The target is the bacterial ribonuclease VapC.

Target sequence: MSVLLDTHVWVWWLTARSPLPARERDALDALAGRRDLCLSAISLWEAQMLHSKARLEIPLALADWLEQAADERMLTVLPLDTAVVLALESLPRSFHGDPADRLIVATARSRRMPLATHDAAIRRSRAVPLWKA

Starting minibinder sequence: MKKTAEEVAEDVWEALEEVLKKLGLEEEKPELDVVVESKEEDAFFLTFGVYKGDEQKAFVRIFQALGGNLLIFMDSKDLELWREVLKALKEKLS

Predicted complex (target, then binder):
Amino acid sequence: MSVLLDTHVWVWWLTARSPLPARERDALDALAGRRDLCLSAISLWEAQMLHSKARLEIPLALADWLEQAADERMLTVLPLDTAVVLALESLPRSFHGDPADRLIVATARSRRMPLATHDAAIRRSRAVPLWKA
Amino acid sequence: MKKTAEEVAEDVWEALEEVLKKLGLEEEKPELDVVVESKEEDAFFLTFGVYKGDEQKAFVRIFQALGGNLLIFMDSKDLELWREVLKALKEKLS
């Protein structure tokens, strides 16, 4: 079963300066090796935004990092297509996440895949099954 | 050309040691901290740390997947170390 990464888990997975438990990182490594990891295209935009605000600290040019971090041999980048946009209609009215969070959750719902996230609001929303390491 | 996880690990270790010596950081030592392999998918992740005593100064993660392409992820605040390691790894692993 494929697992969708939210933006922060994706970044944390690939860097040492993160709160991601080692056990969780190792599990994500195994999923990547099996081609079972997915990323929303919106996460690519979020990485640019975090970098522009100096909240993504990487020692590479952003383009070089993204080419590797989103490489199709490691994970699958899922598009923001019609199915994702329509899945926004199914989100609980109580879920007030920002636009990127909503699109990532809608992507997980449209593809029926669990989401790897540490975001407390997303986890409390029960809008999507959560990946457990 | 596809290499085994062991062959890649040896190349990474040698490259890290050469760079540390070149930069005069001989008190810093590389260690292979994690290996995650999928023999079914012919894929692996390697994680190396560079340490001065108990302090991690940098780390390098290498991913190889079907098709033999290597992906290199590195986290270090020392841009010179970062550039030299990347250069050495590209030369060693090509």

Every structure and effect here is computed rather than measured, with outcomes drawn from comparing predicted interfaces.

In the mutant with serine in place of the binder's Val34, the predicted hold on the target is far stronger. Valine, on strand 1, only grazes target Asp26, while serine lightly meets both Asp26 and Asp29. A small polar group probably suits these carboxylates better. Elsewhere, binder Arg61 gains a hydrogen bond to the backbone of target Trp13. This mutant becomes the running best.

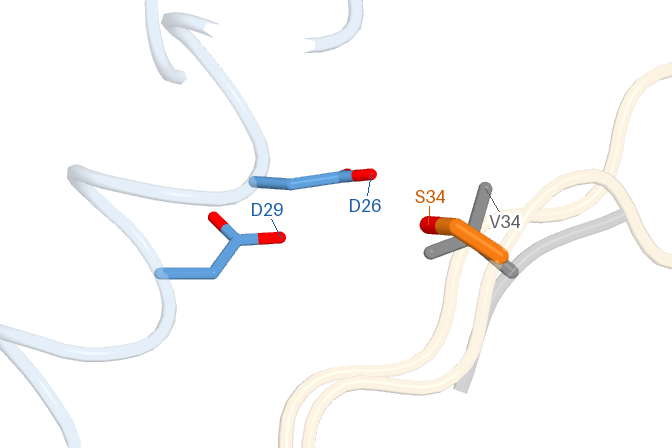
Serine in place of binder Val34 near target Asp26 and Asp29, with the old side chain gray, the new one orange and target residues blue. These views use one predicted model apiece and draw its polar contacts as dashes; the text counts only contacts that most of the models share.

One would expect the mutant with glycine in place of Ala43, valine in place of Phe63 and tyrosine in place of Asp75 to bind far more weakly than the running best. It cannot be placed reliably on the target. The substitutions trim side chains that rest on target Gly33 and remove the charge paired with target Arg17, and any of these losses could matter. The running best stands.

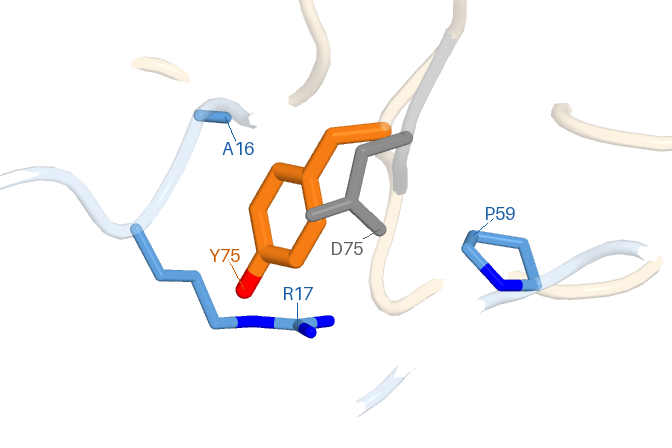
Tyrosine in place of binder Asp75, overlaid on the earlier pose, with target Ala16, Arg17 and Pro59.

For the mutant with tyrosine in place of Leu70, the modelled interface binds about the same. This loop leucine makes no lasting contact, and tyrosine only brushes target Gln68, so the ring seems to have little to work with. Leucine stays.

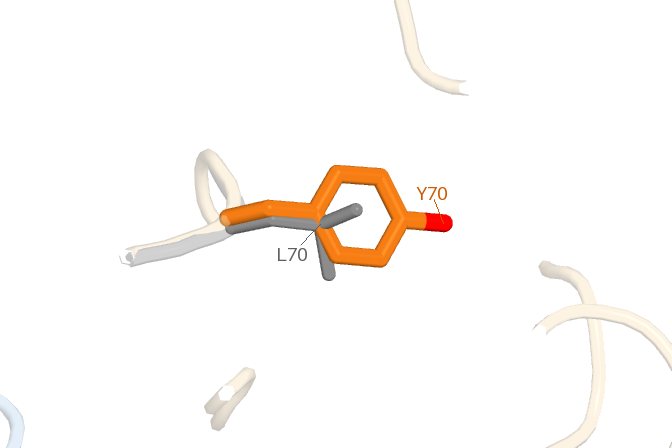
Tyrosine in place of binder Leu70, with no target residue near enough to draw.

Consider tyrosine in place of Val36, serine in place of Asn69 and tyrosine in place of Phe73, which together greatly worsen predicted binding. Binder Tyr36 keeps target Ala30 but loses Asp26 and Asp29, while binder position 69 still hydrogen-bonds to target Arg73. On strand 4, Tyr73 adds hydrogen bonds to target Trp65 and the Leu14 backbone but loses Ala69 and Met74. The backbone hydrogen bond between binder Ile72 and target Gln68 also disappears. The new bonds apparently cannot repay these losses, and the mutant is dropped.

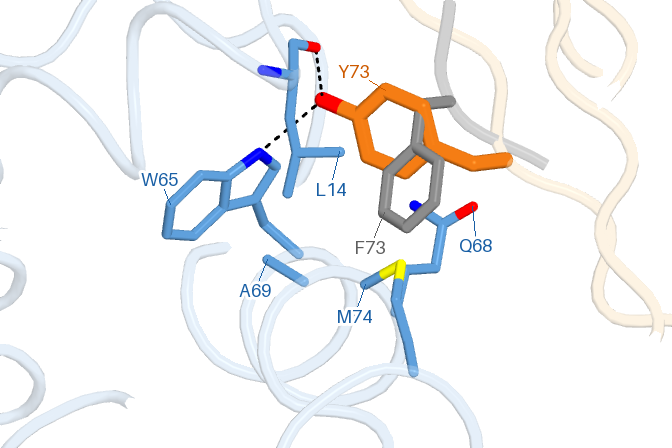
Tyrosine in place of binder Phe73, among target Leu14, Trp65, Gln68, Ala69 and Met74.

The substitution is leucine in place of Glu41, and the computed verdict is neutral for binding. This loop position shifts from target Gly33 and Arg34 to Arg34 and Arg35, seemingly an even trade. Glutamate stays.

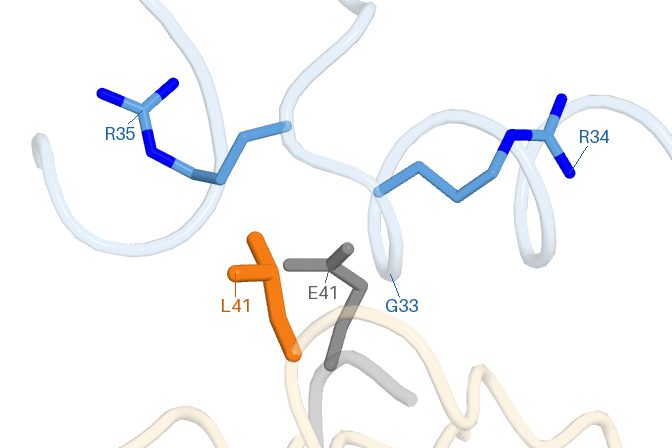
Leucine in place of binder Glu41, beside target Gly33, Arg34 and Arg35.

With methionine in place of Phe45, the binder's predicted hold is far weaker. The phenylalanine on strand 2 lies against target Trp13, Asp29, Ala32 and Met74, and the mutant yields no trustworthy complex. Methionine is also hydrophobic, which suggests that this patch needs the ring's size and rigidity. Phenylalanine stays.

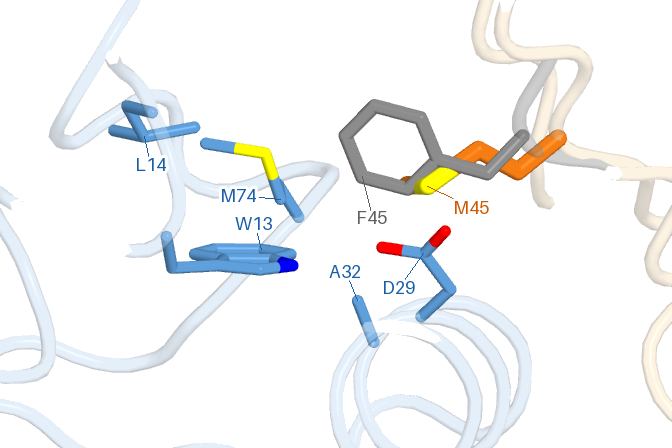
Methionine in place of binder Phe45, with target Trp13, Leu14, Asp29, Ala32 and Met74.

One would expect the mutant with tryptophan in place of Ser34 to bind much more weakly than the running best. Its position on the target is uncertain, but a bulky indole plausibly crowds target Asp26 and Asp29, which serine only skims. Serine stays.

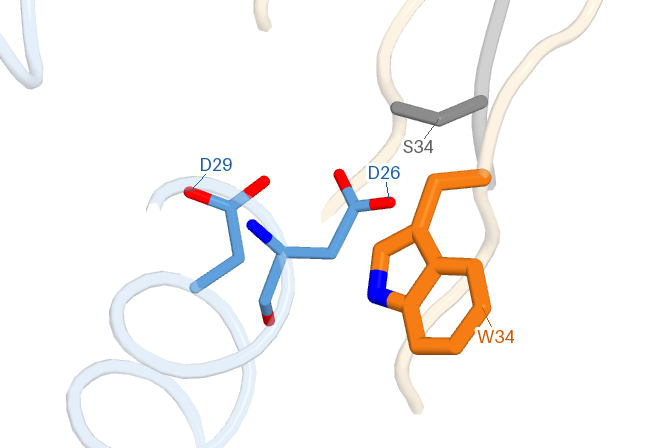
Tryptophan in place of binder Ser34, near target Asp26 and Asp29.

For the mutant with tyrosines in place of both Leu71 and Phe73, the modelled interface binds far worse. Binder position 71 leaves target Asp71 and Met74 to hydrogen-bond with target Arg73. Binder Tyr73 again trades target Ala69 and Met74 for hydrogen bonds, and binder Ile72 again loses its backbone bond. Added hydroxyls may draw strand 4 out of its hydrophobic seat, though neither substitution is tested alone. Both are dropped.

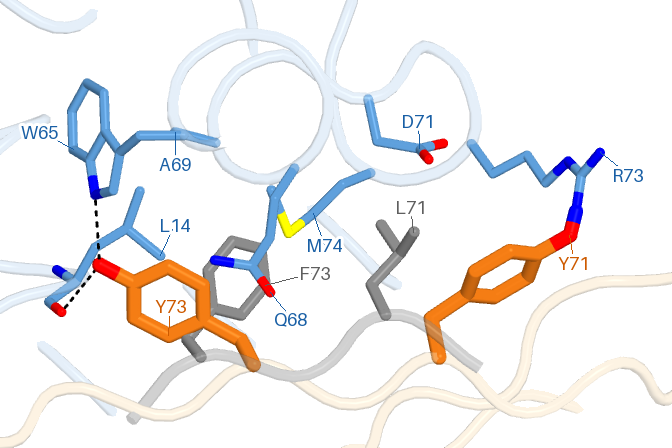
Tyrosines in place of binder Leu71 and Phe73, with target Leu14, Trp65, Gln68, Ala69, Asp71, Arg73 and Met74.

Consider valine in place of Phe45, tyrosine in place of Phe59 and phenylalanine in place of Ile72, which together sharply worsen predicted binding. Binder Val45 reaches only target Asp29, and binder Phe72 lacks the backbone bond to target Gln68. Binder Tyr59 still covers target Thr15 and Ala16, so the other two substitutions are the likelier causes. None is kept.

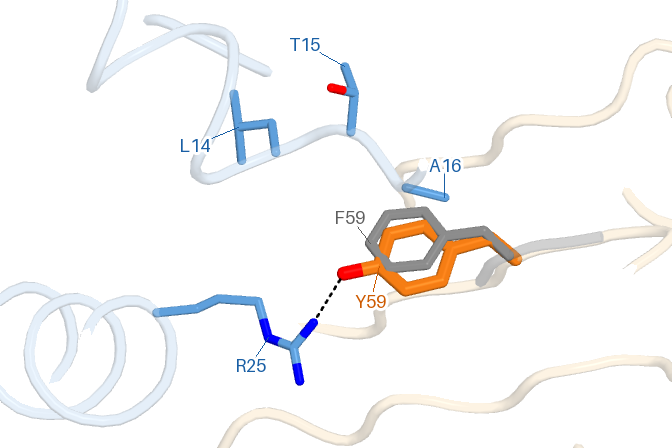
Tyrosine in place of binder Phe59, near target Leu14, Thr15, Ala16 and Arg25.

The substitutions are arginine in place of Phe45 and tyrosine in place of Arg61, and the computed verdict is strongly destabilizing for binding. No dependable arrangement emerges. A charge facing target Trp13 and Met74 is probably costly, as is removing binder Arg61's salt bridge to target Asp29. The running best stands.

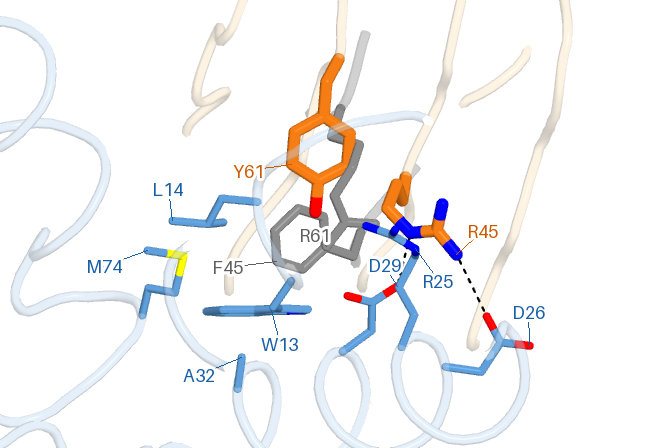
Arginine in place of binder Phe45 and tyrosine in place of binder Arg61, with target residues including Trp13, Arg25, Asp29 and Met74.

With methionine in place of Phe59, the binder's predicted hold is essentially unchanged. Either side chain on strand 3 covers target Thr15 and Ala16, so this contact does not seem to need a ring. Phenylalanine stays.

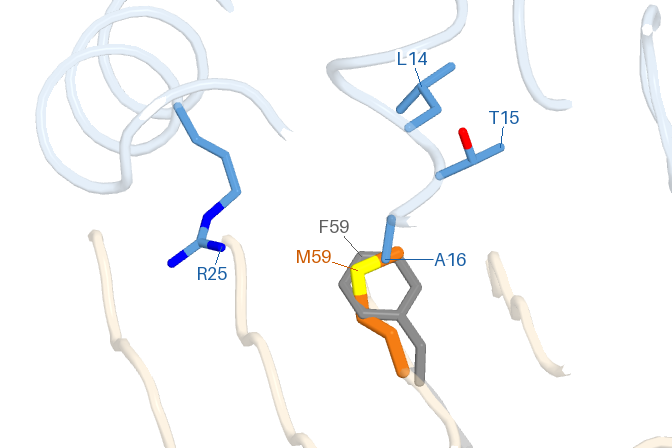
Methionine in place of binder Phe59, near target Leu14, Thr15, Ala16 and Arg25.

One would expect the mutant with threonine in place of Leu71 and phenylalanine in place of Asp75 to bind far more weakly. Binder Thr71 gives up target Asp71 and Met74 for a hydrogen bond to target Arg73. Binder Phe75 makes only glancing contacts where aspartate has a salt bridge to target Arg17. With binder Ile72's backbone bond also gone, strand 4 appears to loosen. Neither substitution is kept.

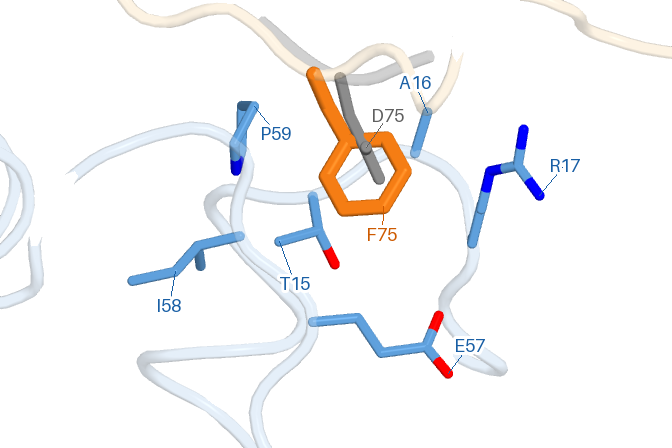
Phenylalanine in place of binder Asp75, with target residues including Ala16, Arg17, Glu57 and Pro59.

For the mutant with histidine in place of Asn69 and valine in place of Trp82, the modelled interface binds much as before. The loop histidine preserves a hydrogen bond to target Arg73. On helix 2, position 82 moves from target Leu60 to Pro59, which binder Leu79 now also touches, perhaps offsetting the lost bulk. The running best stands.

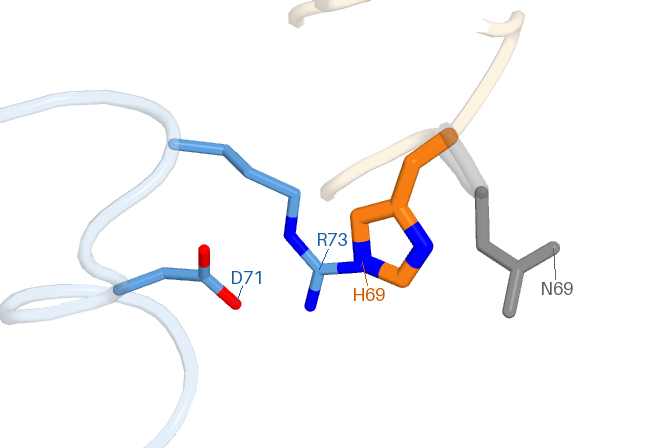
Histidine in place of binder Asn69, beside target Asp71 and Arg73.

Consider arginine in place of Ala65 and lysine in place of Asn69, which together improve predicted binding. Alanine on strand 3 hardly reaches the target, whereas arginine hydrogen-bonds to the backbones of target Ala32, Gly33 and Arg73. Binder Glu41 also gains a salt bridge to target Arg35. Binder Lys69 rests on target Arg73 without the earlier backbone bond. Both new side chains sit near positive charges, a cost that the arginine's bonds plausibly outweigh, although its effect is not isolated. Both enter the running best.

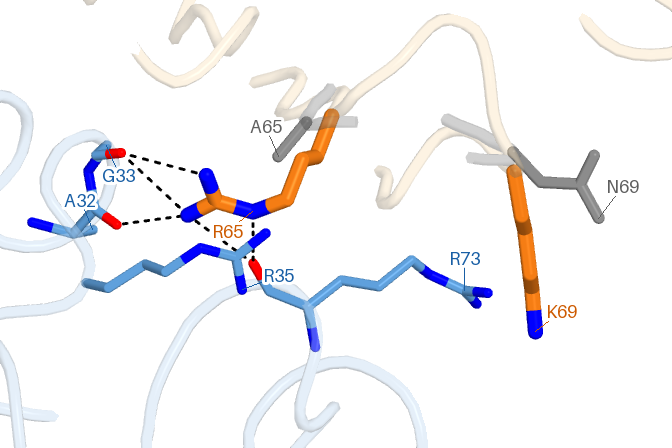
Arginine in place of binder Ala65 and lysine in place of binder Asn69, with target Ala32, Gly33, Arg35 and Arg73.

The substitution is histidine in place of Glu41, and the computed verdict is neutral for binding. Histidine keeps target Gly33 and Arg34 but loses the salt bridge to Arg35. That bridge may be worth little, or a new one between binder Lys77 and target Glu57 may compensate. Glutamate stays.

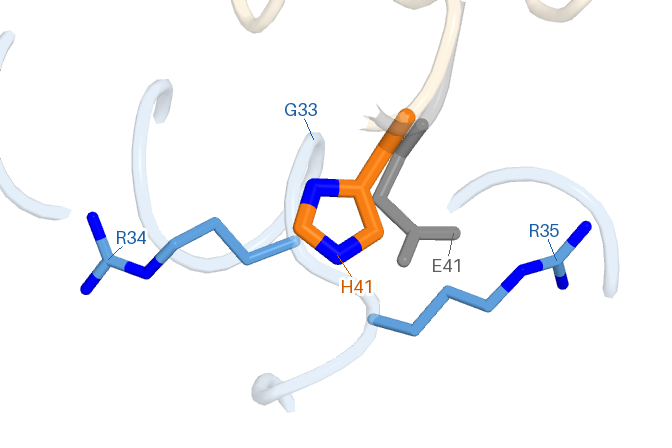
Histidine in place of binder Glu41, beside target Gly33, Arg34 and Arg35.

With asparagine in place of Leu66, valine in place of Met74 and tyrosine in place of Trp82, the binder's predicted hold is stronger. Tryptophan touches target Leu60, while tyrosine lies against both Pro59 and Leu60 and hydrogen-bonds to the latter's backbone. Binder positions 66 and 74 have little contact before or after, so tyrosine is the likeliest contributor, though untested alone. Hydrogen bonds also appear from binder Ser34 to target Asp26 and from binder Asp75 to the target Ala16 backbone. All three substitutions join the running best.

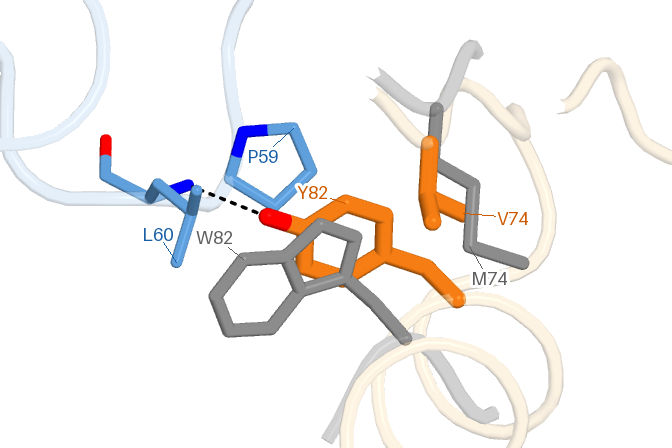
Tyrosine in place of binder Trp82 and valine in place of binder Met74, near target Pro59 and Leu60.

One would expect the mutant with alanine in place of Val36 and leucine in place of Glu41 to bind more weakly. Valine sits against target Asp26, Asp29 and Ala30, whereas alanine scarcely reaches Asp29. Leucine retains only target Arg34. Its earlier neutral result points toward the alanine as the cause, but that comparison involves no salt bridge to target Arg35, which is lost here. Both are dropped.

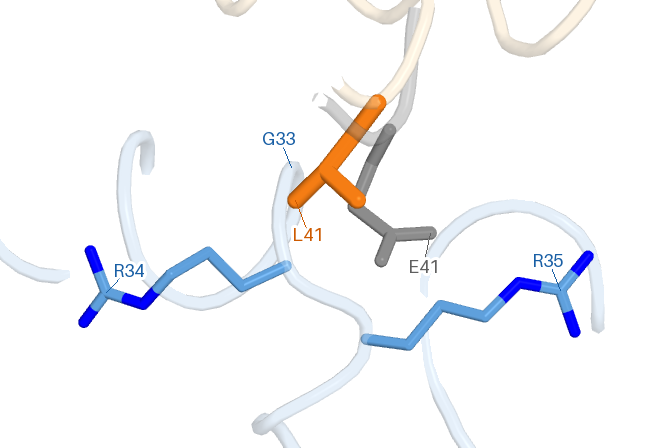
Leucine in place of binder Glu41, with target Gly33, Arg34 and Arg35.

For tyrosine in place of Leu70, now on the updated running best, the modelled interface binds about the same. Both side chains merely brush target Gln68, consistent with a peripheral position. Leucine stays.

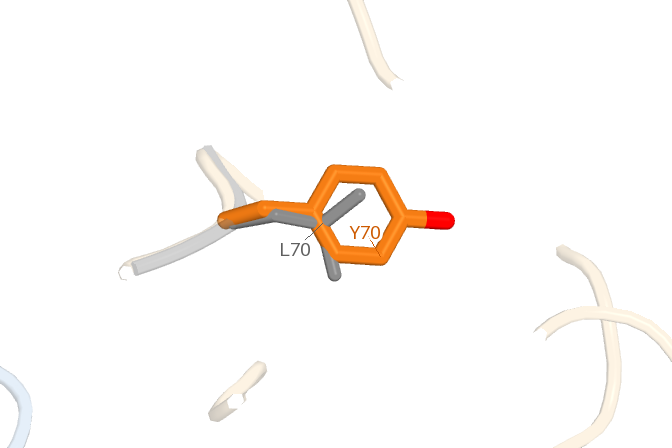
Tyrosine in place of binder Leu70, with no target residue within drawing range.

Consider glutamines in place of both Glu41 and Asp75, which leave predicted binding roughly where it is. The salt bridges to target Arg35 and Arg17 vanish, but binder Gln41 hydrogen-bonds to target Arg35 and binder Gln75 to the backbone of target Glu57. Neutral polar contacts seem able to stand in for the charges. The running best stands.

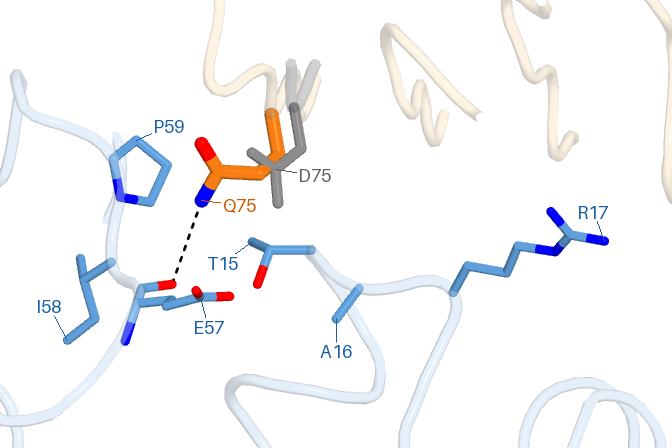
Glutamine in place of binder Asp75, with target residues including Thr15, Ala16, Arg17 and Glu57.

The overall best design carries forward Ser34, Arg65, Asn66, Lys69, Val74 and Tyr82. Its interface is confidently modelled, and it is predicted to bind far better than the start.

Final sequence: MKKTAEEVAEDVWEALEEVLKKLGLEEEKPELDSVVESKEEDAFFLTFGVYKGDEQKAFVRIFQRNGGKLLIFVDSKDLELYREVLKALKEKLS

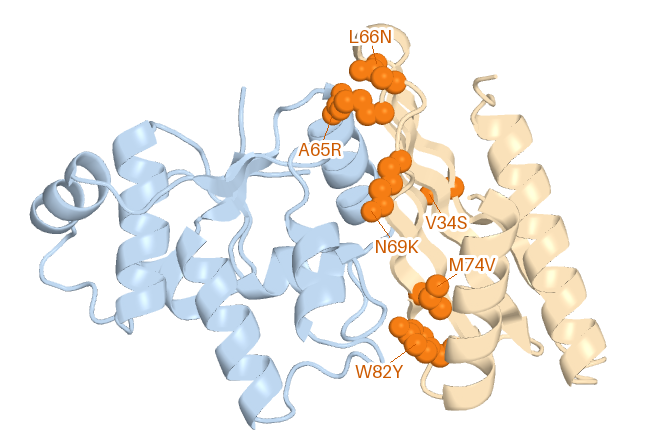
The whole final complex, with the target pale blue, the binder pale orange and side chains that differ from the start as orange spheres.

The predictions favor a hydrophobic center, with binder Phe45, Phe63, Leu71 and Phe73 gathered around target Met74 and reaching Trp13 and Leu14, alongside the backbone bond from binder Ile72 to target Gln68. The case for a ring is clearest at binder position 45, where even methionine fares badly. Hydroxyl-bearing side chains at 71 and 73 look best avoided, although that evidence comes from combined substitutions.

Around this center, the predictions favor a small polar residue at binder position 34, valine at 36, and arginine at 61 to pair with target Asp29. Bulk at 34 is strongly disfavored. Side chains that hydrogen-bond to the target backbone, as binder Arg65 and Tyr82 do, accompany further gains. Binder position 75 appears to suit aspartate or glutamine better than an aromatic ring, while 41, 59 and 70 tolerate the single substitutions tried without predicted benefit.